Side-Chain Replacements in a Minibinder Against a Bacterial Cell Division Protein

The target was a bacterial cell division protein, or possibly one domain of it, and the binder was a three-helix protein of 91 residues.

Target sequence: MTVDEIVCHFGTIKKTAEFYGVTPEAVSMWKRRAGGLIPKSRALEAELRTRGKLKYRTDLYEKVQIQVNKRVVEN

Starting binder: SEEEVREILRHIRKLRRTIRGFRRILRNIDSEEAEELLRRLRRLRRRLRKIERGVHRGEDVDQLKQNVAEVQFEIDDVRDEILELLIRLLQ

Predicted structure:
Amino acid sequence: MTVDEIVCHFGTIKKTAEFYGVTPEAVSMWKRRAGGLIPKSRALEAELRTRGKLKYRTDLYEKVQIQVNKRVVEN
Amino acid sequence: SEEEVREILRHIRKLRRTIRGFRRILRNIDSEEAEELLRRLRRLRRRLRKIERGVHRGEDVDQLKQNVAEVQFEIDDVRDEILELLIRLLQ
Repeated sequence: MTVDEIVCHFGTIKKTAEFYGVTPEAVSMWKRRAGGLIPKSRALEAELRTRGKLKYRTDLYEKVQIQVNKRVVEN
Repeated sequence: SEEEVREILRHIRKLRRTIRGFRRILRNIDSEEAEELLRRLRRLRRRLRKIERGVHRGEDVDQLKQNVAEVQFEIDDVRDEILELLIRLLQ
């Protein structure tokens, strides 16, 4: 789940921050993450609390993890 | 500005509680990964103390908010790593 997707669902960064109980600055900072994905635990939380209206997409996080592992091995 | 300072302090307290919870989980795990995560959590706790001192010194509110957000960012990384560690232990 990307930051853009979660912010689009709640309408604003501020409302997204209210949903998670974090600051707007913290939500904005998630854009710096690999693939622009929100933290995995936050995506799982959203799926559970929205009763599946938002989907934790395992394939997106697996794809990003493969890229990170490839860089570590090649170091 | 006073309201913003209160909100900053509120978020710092919340992050401290989160760190305490993660440490309770990790201290029961006998692995190198858990020890590394505990070291990261100690550094994050020290950063929160530094930010709090900055609040009392009257440092710039926007910078204090940014510093708290950076700590939150790293705590979310630790949360994900704890989740992955727990999943591996259940397999």

The site on the target comprised the helical residues Tyr20, Glu25, Ala26, Met29, Trp30, Lys40, Ser41, Arg42 and Leu44, with the loop residues Gly21, Val22, Thr23, Arg33 and Pro39. Every structure and outcome described here was computed, and no binding was measured. Each round modified the running best, initially the starting binder. All replacements were made in the binder.

Round 1. Glu84Asp shortened an acidic side chain in helix 3 that formed a salt bridge with target Lys40. With this replacement, the complex was predicted to stay about as stable as before. Aspartate kept the bridge, probably because the flexible lysine could reach either acid. The running best was unchanged.

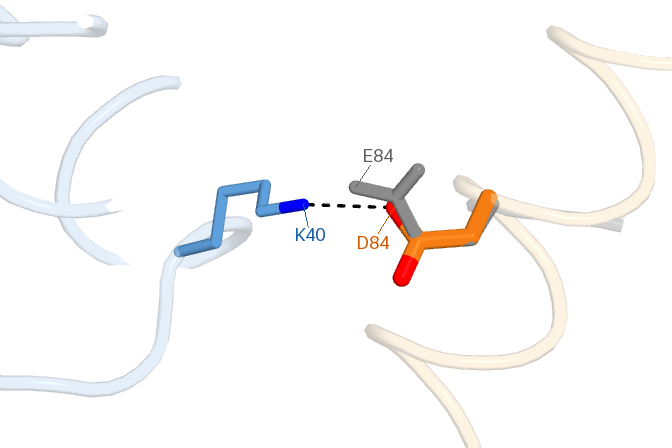
Glu84Asp beside target Lys40, with the old side chain gray, the new one orange and target residues blue. In every panel, a dashed line is a polar contact in that particular model; the text follows the consensus of the predictions, so the two can differ.

Round 2. Arg40Phe replaced a helix 2 residue that had no consistent contact with the target. If it were made, binding would probably be little affected. The phenylalanine grazed target Asn75, which binder Arg43 now also touched. Binder Asp77 gained contact with target Val68 and a salt bridge to target Arg71, while binder Asp80 lost its bridge to target Arg33. These shifts brought no net advantage, and the replacement was not kept.

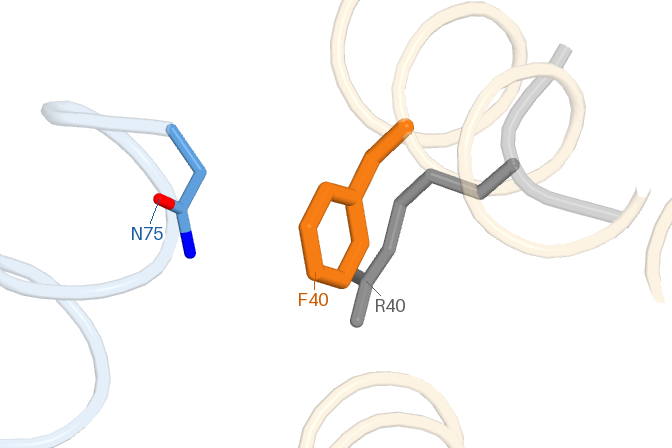
Arg40Phe with target Asn75.

Round 3. Lys65Ser shortened a helix 3 side chain that lay against target Glu25. Next to the running best, the variant was predicted to bind far worse, and it could not be placed reliably on the target. Serine lacks both the reach and the positive charge of lysine, either of which may have mattered beside the glutamate. Lys65 was retained.

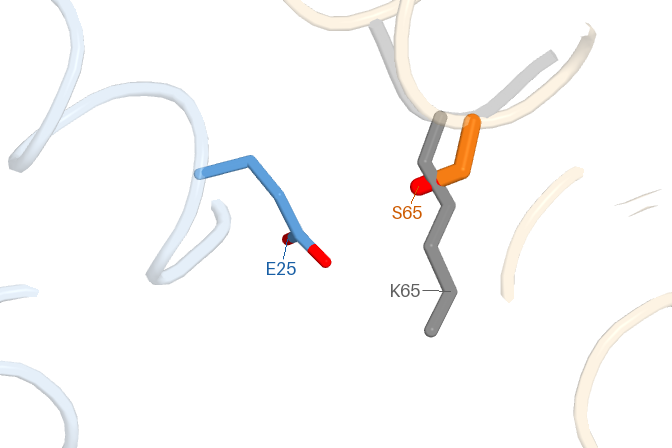
Lys65Ser with target Glu25.

Round 4. His11Arg, Arg49Glu and Gln66Thr were made together. His11, in helix 1, rested on target Val22 and Thr23; Arg49, in helix 2, had no lasting contact; and Gln66, in helix 3, brushed target Met29 and Arg32. Owing to these replacements, the modelled complex weakened. Arg11 kept the histidine's contacts and added a hydrogen bond to the backbone of target Gly21, Glu49 remained out of contact, and Thr66 brushed only Met29. The contacts did not readily explain the decline, and the set was discarded.

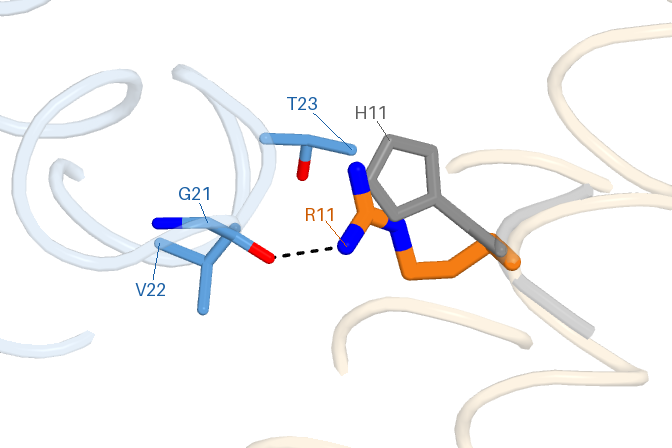
His11Arg with target Gly21, Val22 and Thr23.

Round 5. Ala69Arg put a long, charged side chain in place of a helix 3 methyl group that sat against target Glu25. If it were made, binding would probably be severely compromised. No dependable arrangement of the complex emerged. Although arginine can pair with glutamate, the two proteins probably approached too closely here to admit its bulk. The replacement was dropped.

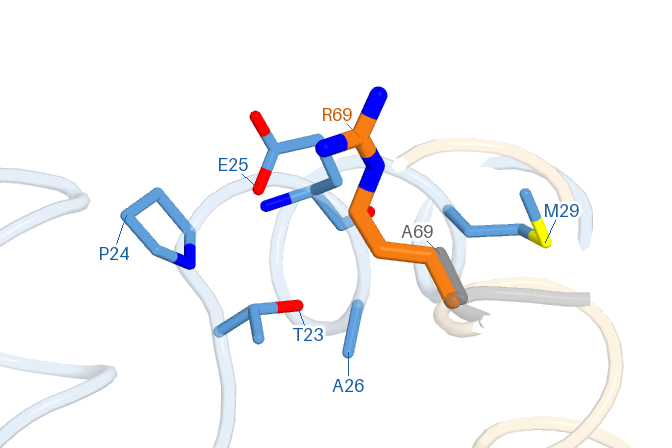
Ala69Arg, superimposed on the earlier design's pose, with target Thr23, Pro24, Glu25, Ala26 and Met29.

Round 6. Lys14Arg, Glu35Arg and Ile87Thr altered helices 1, 2 and 3, respectively. Lys14 donated a hydrogen bond to the backbone of target Gly21, and the other two made no regular contact. Next to the running best, this variant was expected to bind much worse. Arg14 preserved the hydrogen bond, and Arg35 and Thr87 stayed clear of the target. However, binder His11 lost contact with target Val22, binder Lys65 with target Glu25, and binder Phe73 with target Trp30. Such scattered losses suggested a shift of the whole binder, attributable to no single replacement. None was kept.

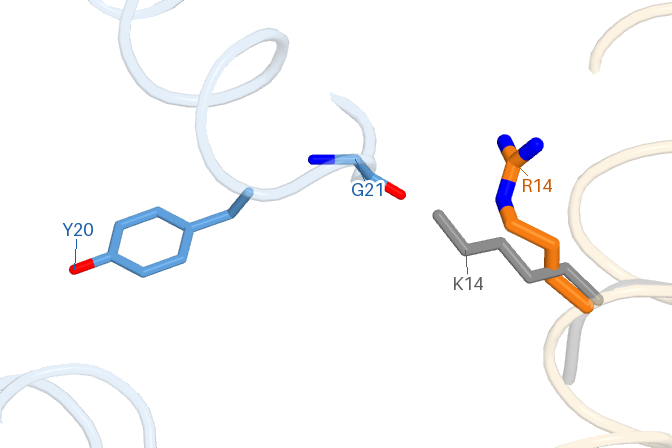
Lys14Arg with target Tyr20 and Gly21.

Round 7. Lys14Val was combined with Asp77Glu and Glu84Lys in helix 3. The original residues bonded to the target's Gly21 backbone, Arg33 and Lys40, respectively, the latter two through salt bridges. Owing to the combination, the predicted complex weakened greatly and its geometry became uncertain. Valine has no side-chain hydrogen bond donor, and Lys84 would face another positive charge in target Lys40. Either might have contributed, but the effects were not separated, and the variant was rejected.

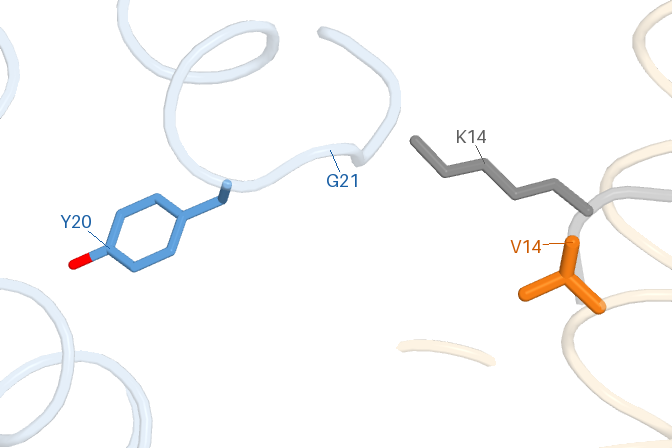
Lys14Val with target Tyr20 and Gly21.

Round 8. Lys65Arg, Glu70Met and Asp80Glu all lay in helix 3. Lys65 touched target Glu25, and Glu70 touched target Met29. Asp80 formed a salt bridge with target Arg33, lay against Pro39 and Lys40, and hydrogen-bonded to the Lys40 and Ser41 backbone and the Ser41 side chain. If these replacements were made, binding would probably be badly impaired. The binder had no trustworthy placement. Backbone groups cannot easily move to accommodate a longer acid, so Asp80Glu was a plausible cause, though it was not tested alone. The running best stood.

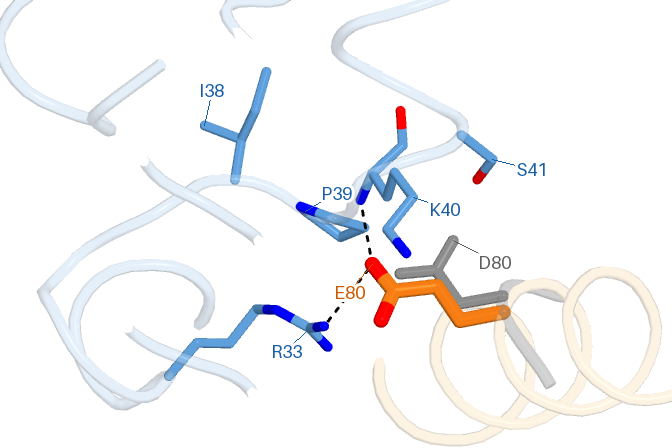
Asp80Glu with target Arg33, Ile38, Pro39, Lys40 and Ser41.

Round 9. Ala69Gly, Gln72Glu and Glu84Asp were introduced in helix 3, where Ala69 touched target Glu25, Gln72 rested on target Val22 and Ala26, and Glu84 paired with target Lys40. Next to the running best, the variant was predicted to bind better. Glu72 kept the glutamine's packing and added hydrogen bonds to the backbone and side chain of target Thr23. Gly69 lightly touched target Thr23, Glu25, Ala26 and Met29, and Asp84 kept its bridge, while binder Asp76 lost a hydrogen bond to target Trp30.

A carboxylate is a good acceptor for the backbone amide and hydroxyl of a threonine, and glycine may have allowed a closer approach. Since Glu84Asp alone had been neutral, the gain probably arose at position 69, position 72 or both. All three replacements were carried into the new running best.

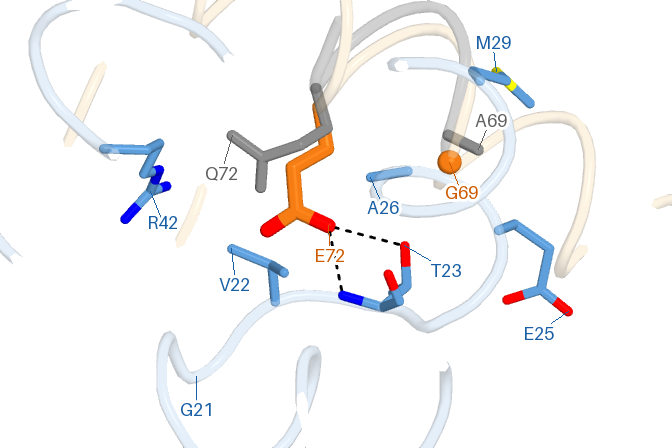
Gln72Glu and Ala69Gly with target Gly21, Val22, Thr23, Glu25, Ala26, Met29 and Arg42.

Round 10. Lys65Phe, Gln66Val and Arg79Glu again altered helix 3. Lys65 now only grazed target Glu25, Gln66 lay against target Met29, and Arg79 touched target Ser41 near the like charge of target Arg42. Owing to these replacements, the computed complex weakened sharply, leaving no credible docking arrangement. Any relief of repulsion at position 79 was evidently insufficient. Loss of Lys65 would fit round 3, although the other replacements could also have been responsible. The set was not adopted.

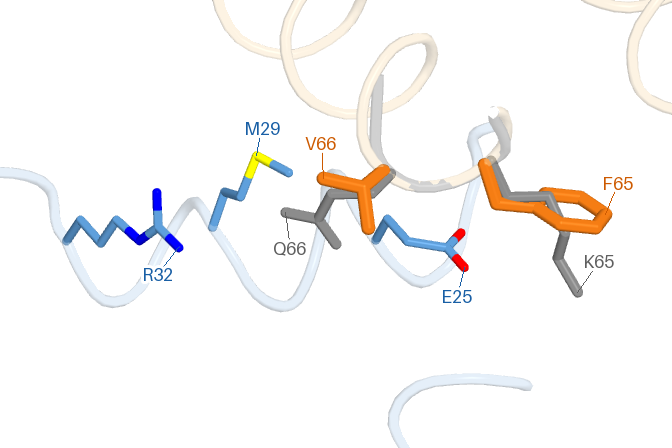
Lys65Phe and Gln66Val, superimposed on the earlier design's pose, with target Glu25, Met29 and Arg32.

Round 11. Lys65Glu, Asp80Asn and Asp84Glu changed the residues that grazed target Glu25, bonded to target Arg33, Lys40 and Ser41, and paired with target Lys40, respectively. If they were made, binding would probably be greatly reduced. The binder's position could not be established. Glu65 would set one acid beside another, and neutral Asn80 could not form a salt bridge with Arg33. Both were likelier causes than Glu84, which the starting binder had tolerated. None was carried forward.

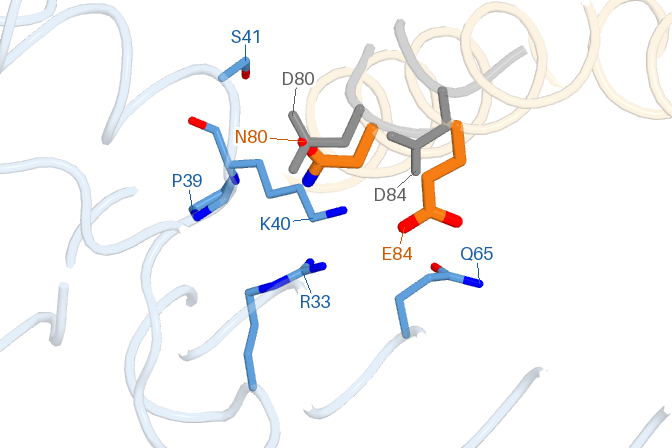
Asp80Asn and Asp84Glu with target Arg33, Pro39, Lys40, Ser41 and Gln65.

Round 12. His11Met in helix 1 accompanied Val68Ala and Phe73Arg in helix 3. His11 rested on target Val22 and Thr23, Val68 brushed Thr23, and Phe73 lay against target Met29, Trp30 and Arg33. Next to the running best, the variant was predicted to bind far worse, with no well-defined complex. Arginine at position 73 would trade an aromatic ring on a largely nonpolar patch for a positive charge beside Arg33. This was a reasonable but unisolated explanation, and the variant was set aside.

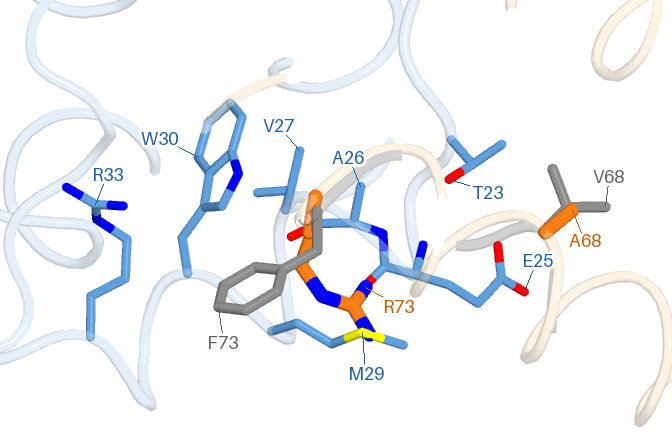
Phe73Arg and Val68Ala, superimposed on the earlier design's pose, with target Thr23, Glu25, Ala26, Val27, Met29, Trp30 and Arg33.

Round 13. Asp76Ser replaced a helix 3 acid that touched target Pro39 and Arg42 and formed a salt bridge with the latter. Owing to this one replacement, the modelled complex weakened markedly. Serine still touched Pro39 but no longer engaged Arg42, which suggested that the charge pair supplied much of this position's value. Asp76 was retained.

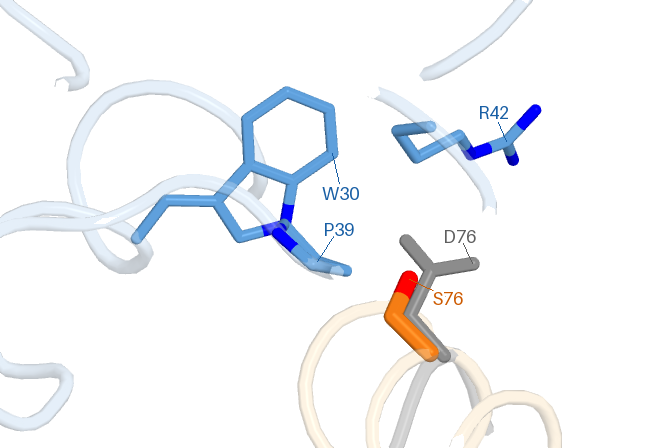
Asp76Ser with target Trp30, Pro39 and Arg42.

Round 14. Asp77Glu lengthened the helix 3 acid that formed a salt bridge with target Arg33. If it were made, binding would probably be improved. Glutamate kept the bridge and also packed against the arginine, apparently helped by its extra methylene group. The same replacement had appeared in round 7, where its companions were therefore the likelier source of the decline, although the background differed. This variant became the running best.

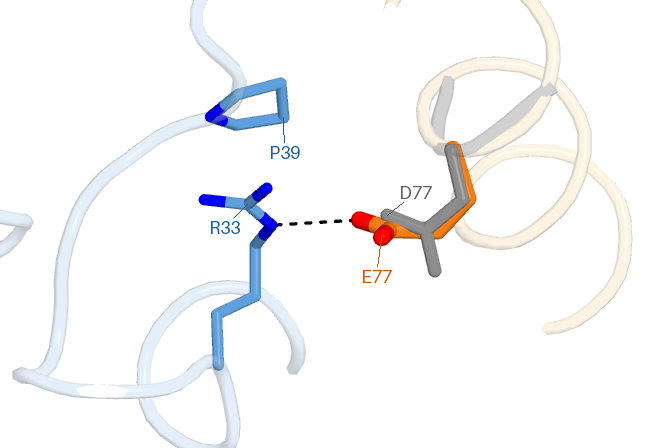
Asp77Glu with target Arg33 and Pro39.

Round 15. Glu2Ile replaced a residue at the start of helix 1 that made no persistent target contact. Next to the running best, the variant was predicted to bind about equally well. Isoleucine also stayed away from the target, so its nonpolar surface presumably had nothing to bury against. It was not kept.

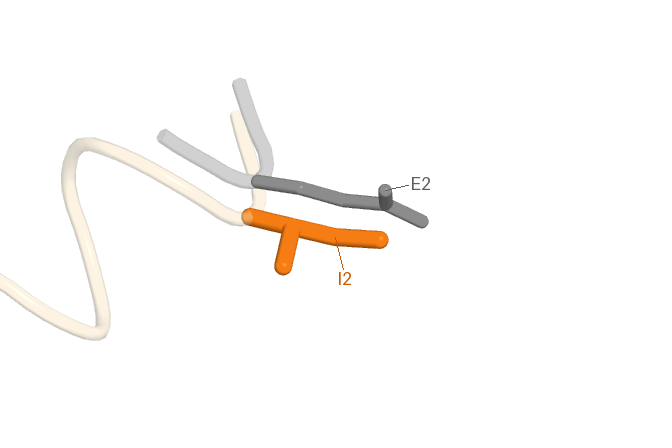
Glu2Ile, with no target residue close enough to be drawn.

Round 16. Asp76Ser was made again, now alongside Glu77. The aspartate still touched target Pro39 and paired with target Arg42. Owing to the replacement, the predicted complex weakened substantially. As before, serine kept only the proline contact, so the longer neighboring acid apparently could not compensate for the missing bridge. Asp76 remained.

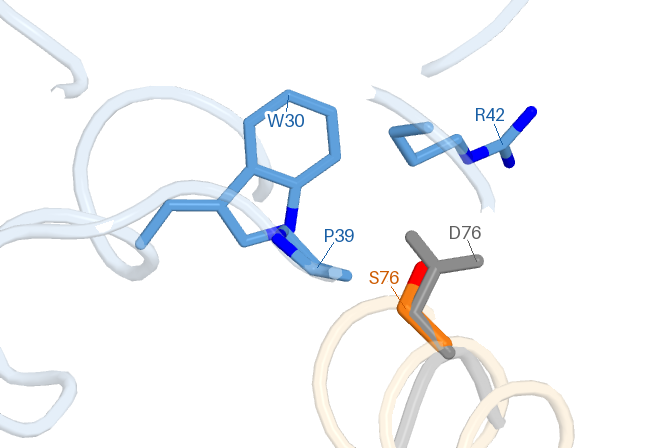
Asp76Ser with target Trp30, Pro39 and Arg42.

Round 17. Glu36Arg reversed a charge in helix 2, at a position without sustained target contact. If it were made, binding would probably be essentially untouched. The arginine likewise found no partner, consistent with a position remote from the interface. The running best did not change.

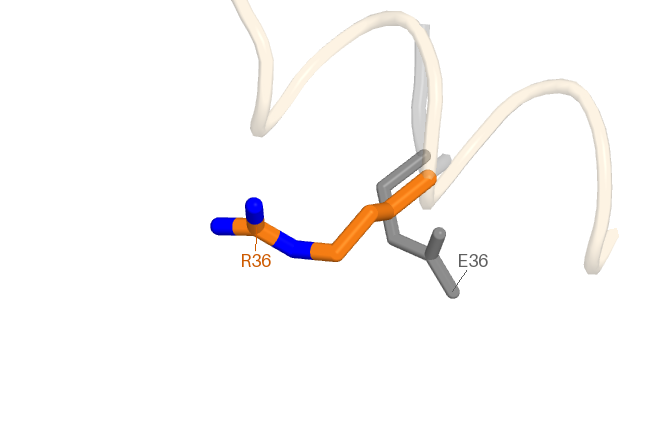
Glu36Arg, with no target residue close enough to be drawn.

The best design overall was that of round 14, carrying Ala69Gly, Gln72Glu, Asp77Glu and Glu84Asp. It was predicted to bind far better than the starting binder, and its interface was modelled with confidence.

Final binder: SEEEVREILRHIRKLRRTIRGFRRILRNIDSEEAEELLRRLRRLRRRLRKIERGVHRGEDVDQLKQNVGEVEFEIDEVRDEILDLLIRLLQ

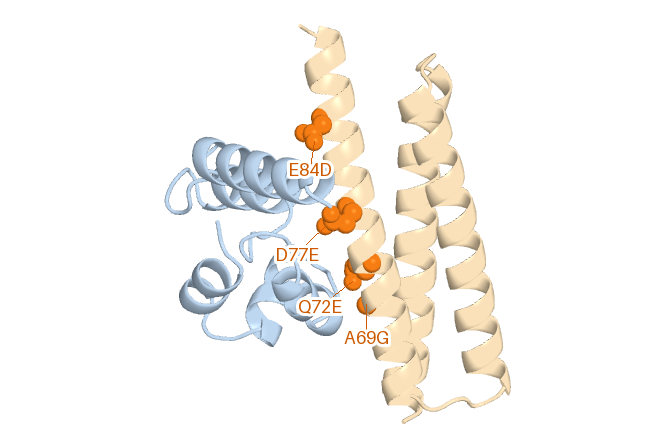
The whole final complex, with the target pale blue, the binder pale orange and side chains that differ from the start as orange spheres.

The predictions favored an acidic face on binder helix 3 opposite the target's basic residues. Asp76 paired with target Arg42, glutamate suited target Arg33 better than aspartate at position 77, and either acid at position 84 served target Lys40. Asp80 bonded to target Arg33, Lys40 and Ser41, and both variants that changed it fared poorly, though each carried other replacements.

Further along the site, the predictions favored aromatic Phe73 against target Met29, Trp30 and Arg33, and a very small residue at position 69 together with Glu72 to accept hydrogen bonds from target Thr23. Binder Glu70 also packed against Met29, while His11 and Lys14 of helix 1 engaged the target's Gly21 to Thr23 loop. Lys65 appeared worth preserving despite its slight contact, since every variant lacking it did much worse.

The clearest changes to avoid, according to the predictions, were bulk at position 69, serine at position 65 and loss of the acid at position 76. Combinations that put a positive charge at position 73 or 84 were also disfavored, and single replacements away from the interface offered no predicted gain.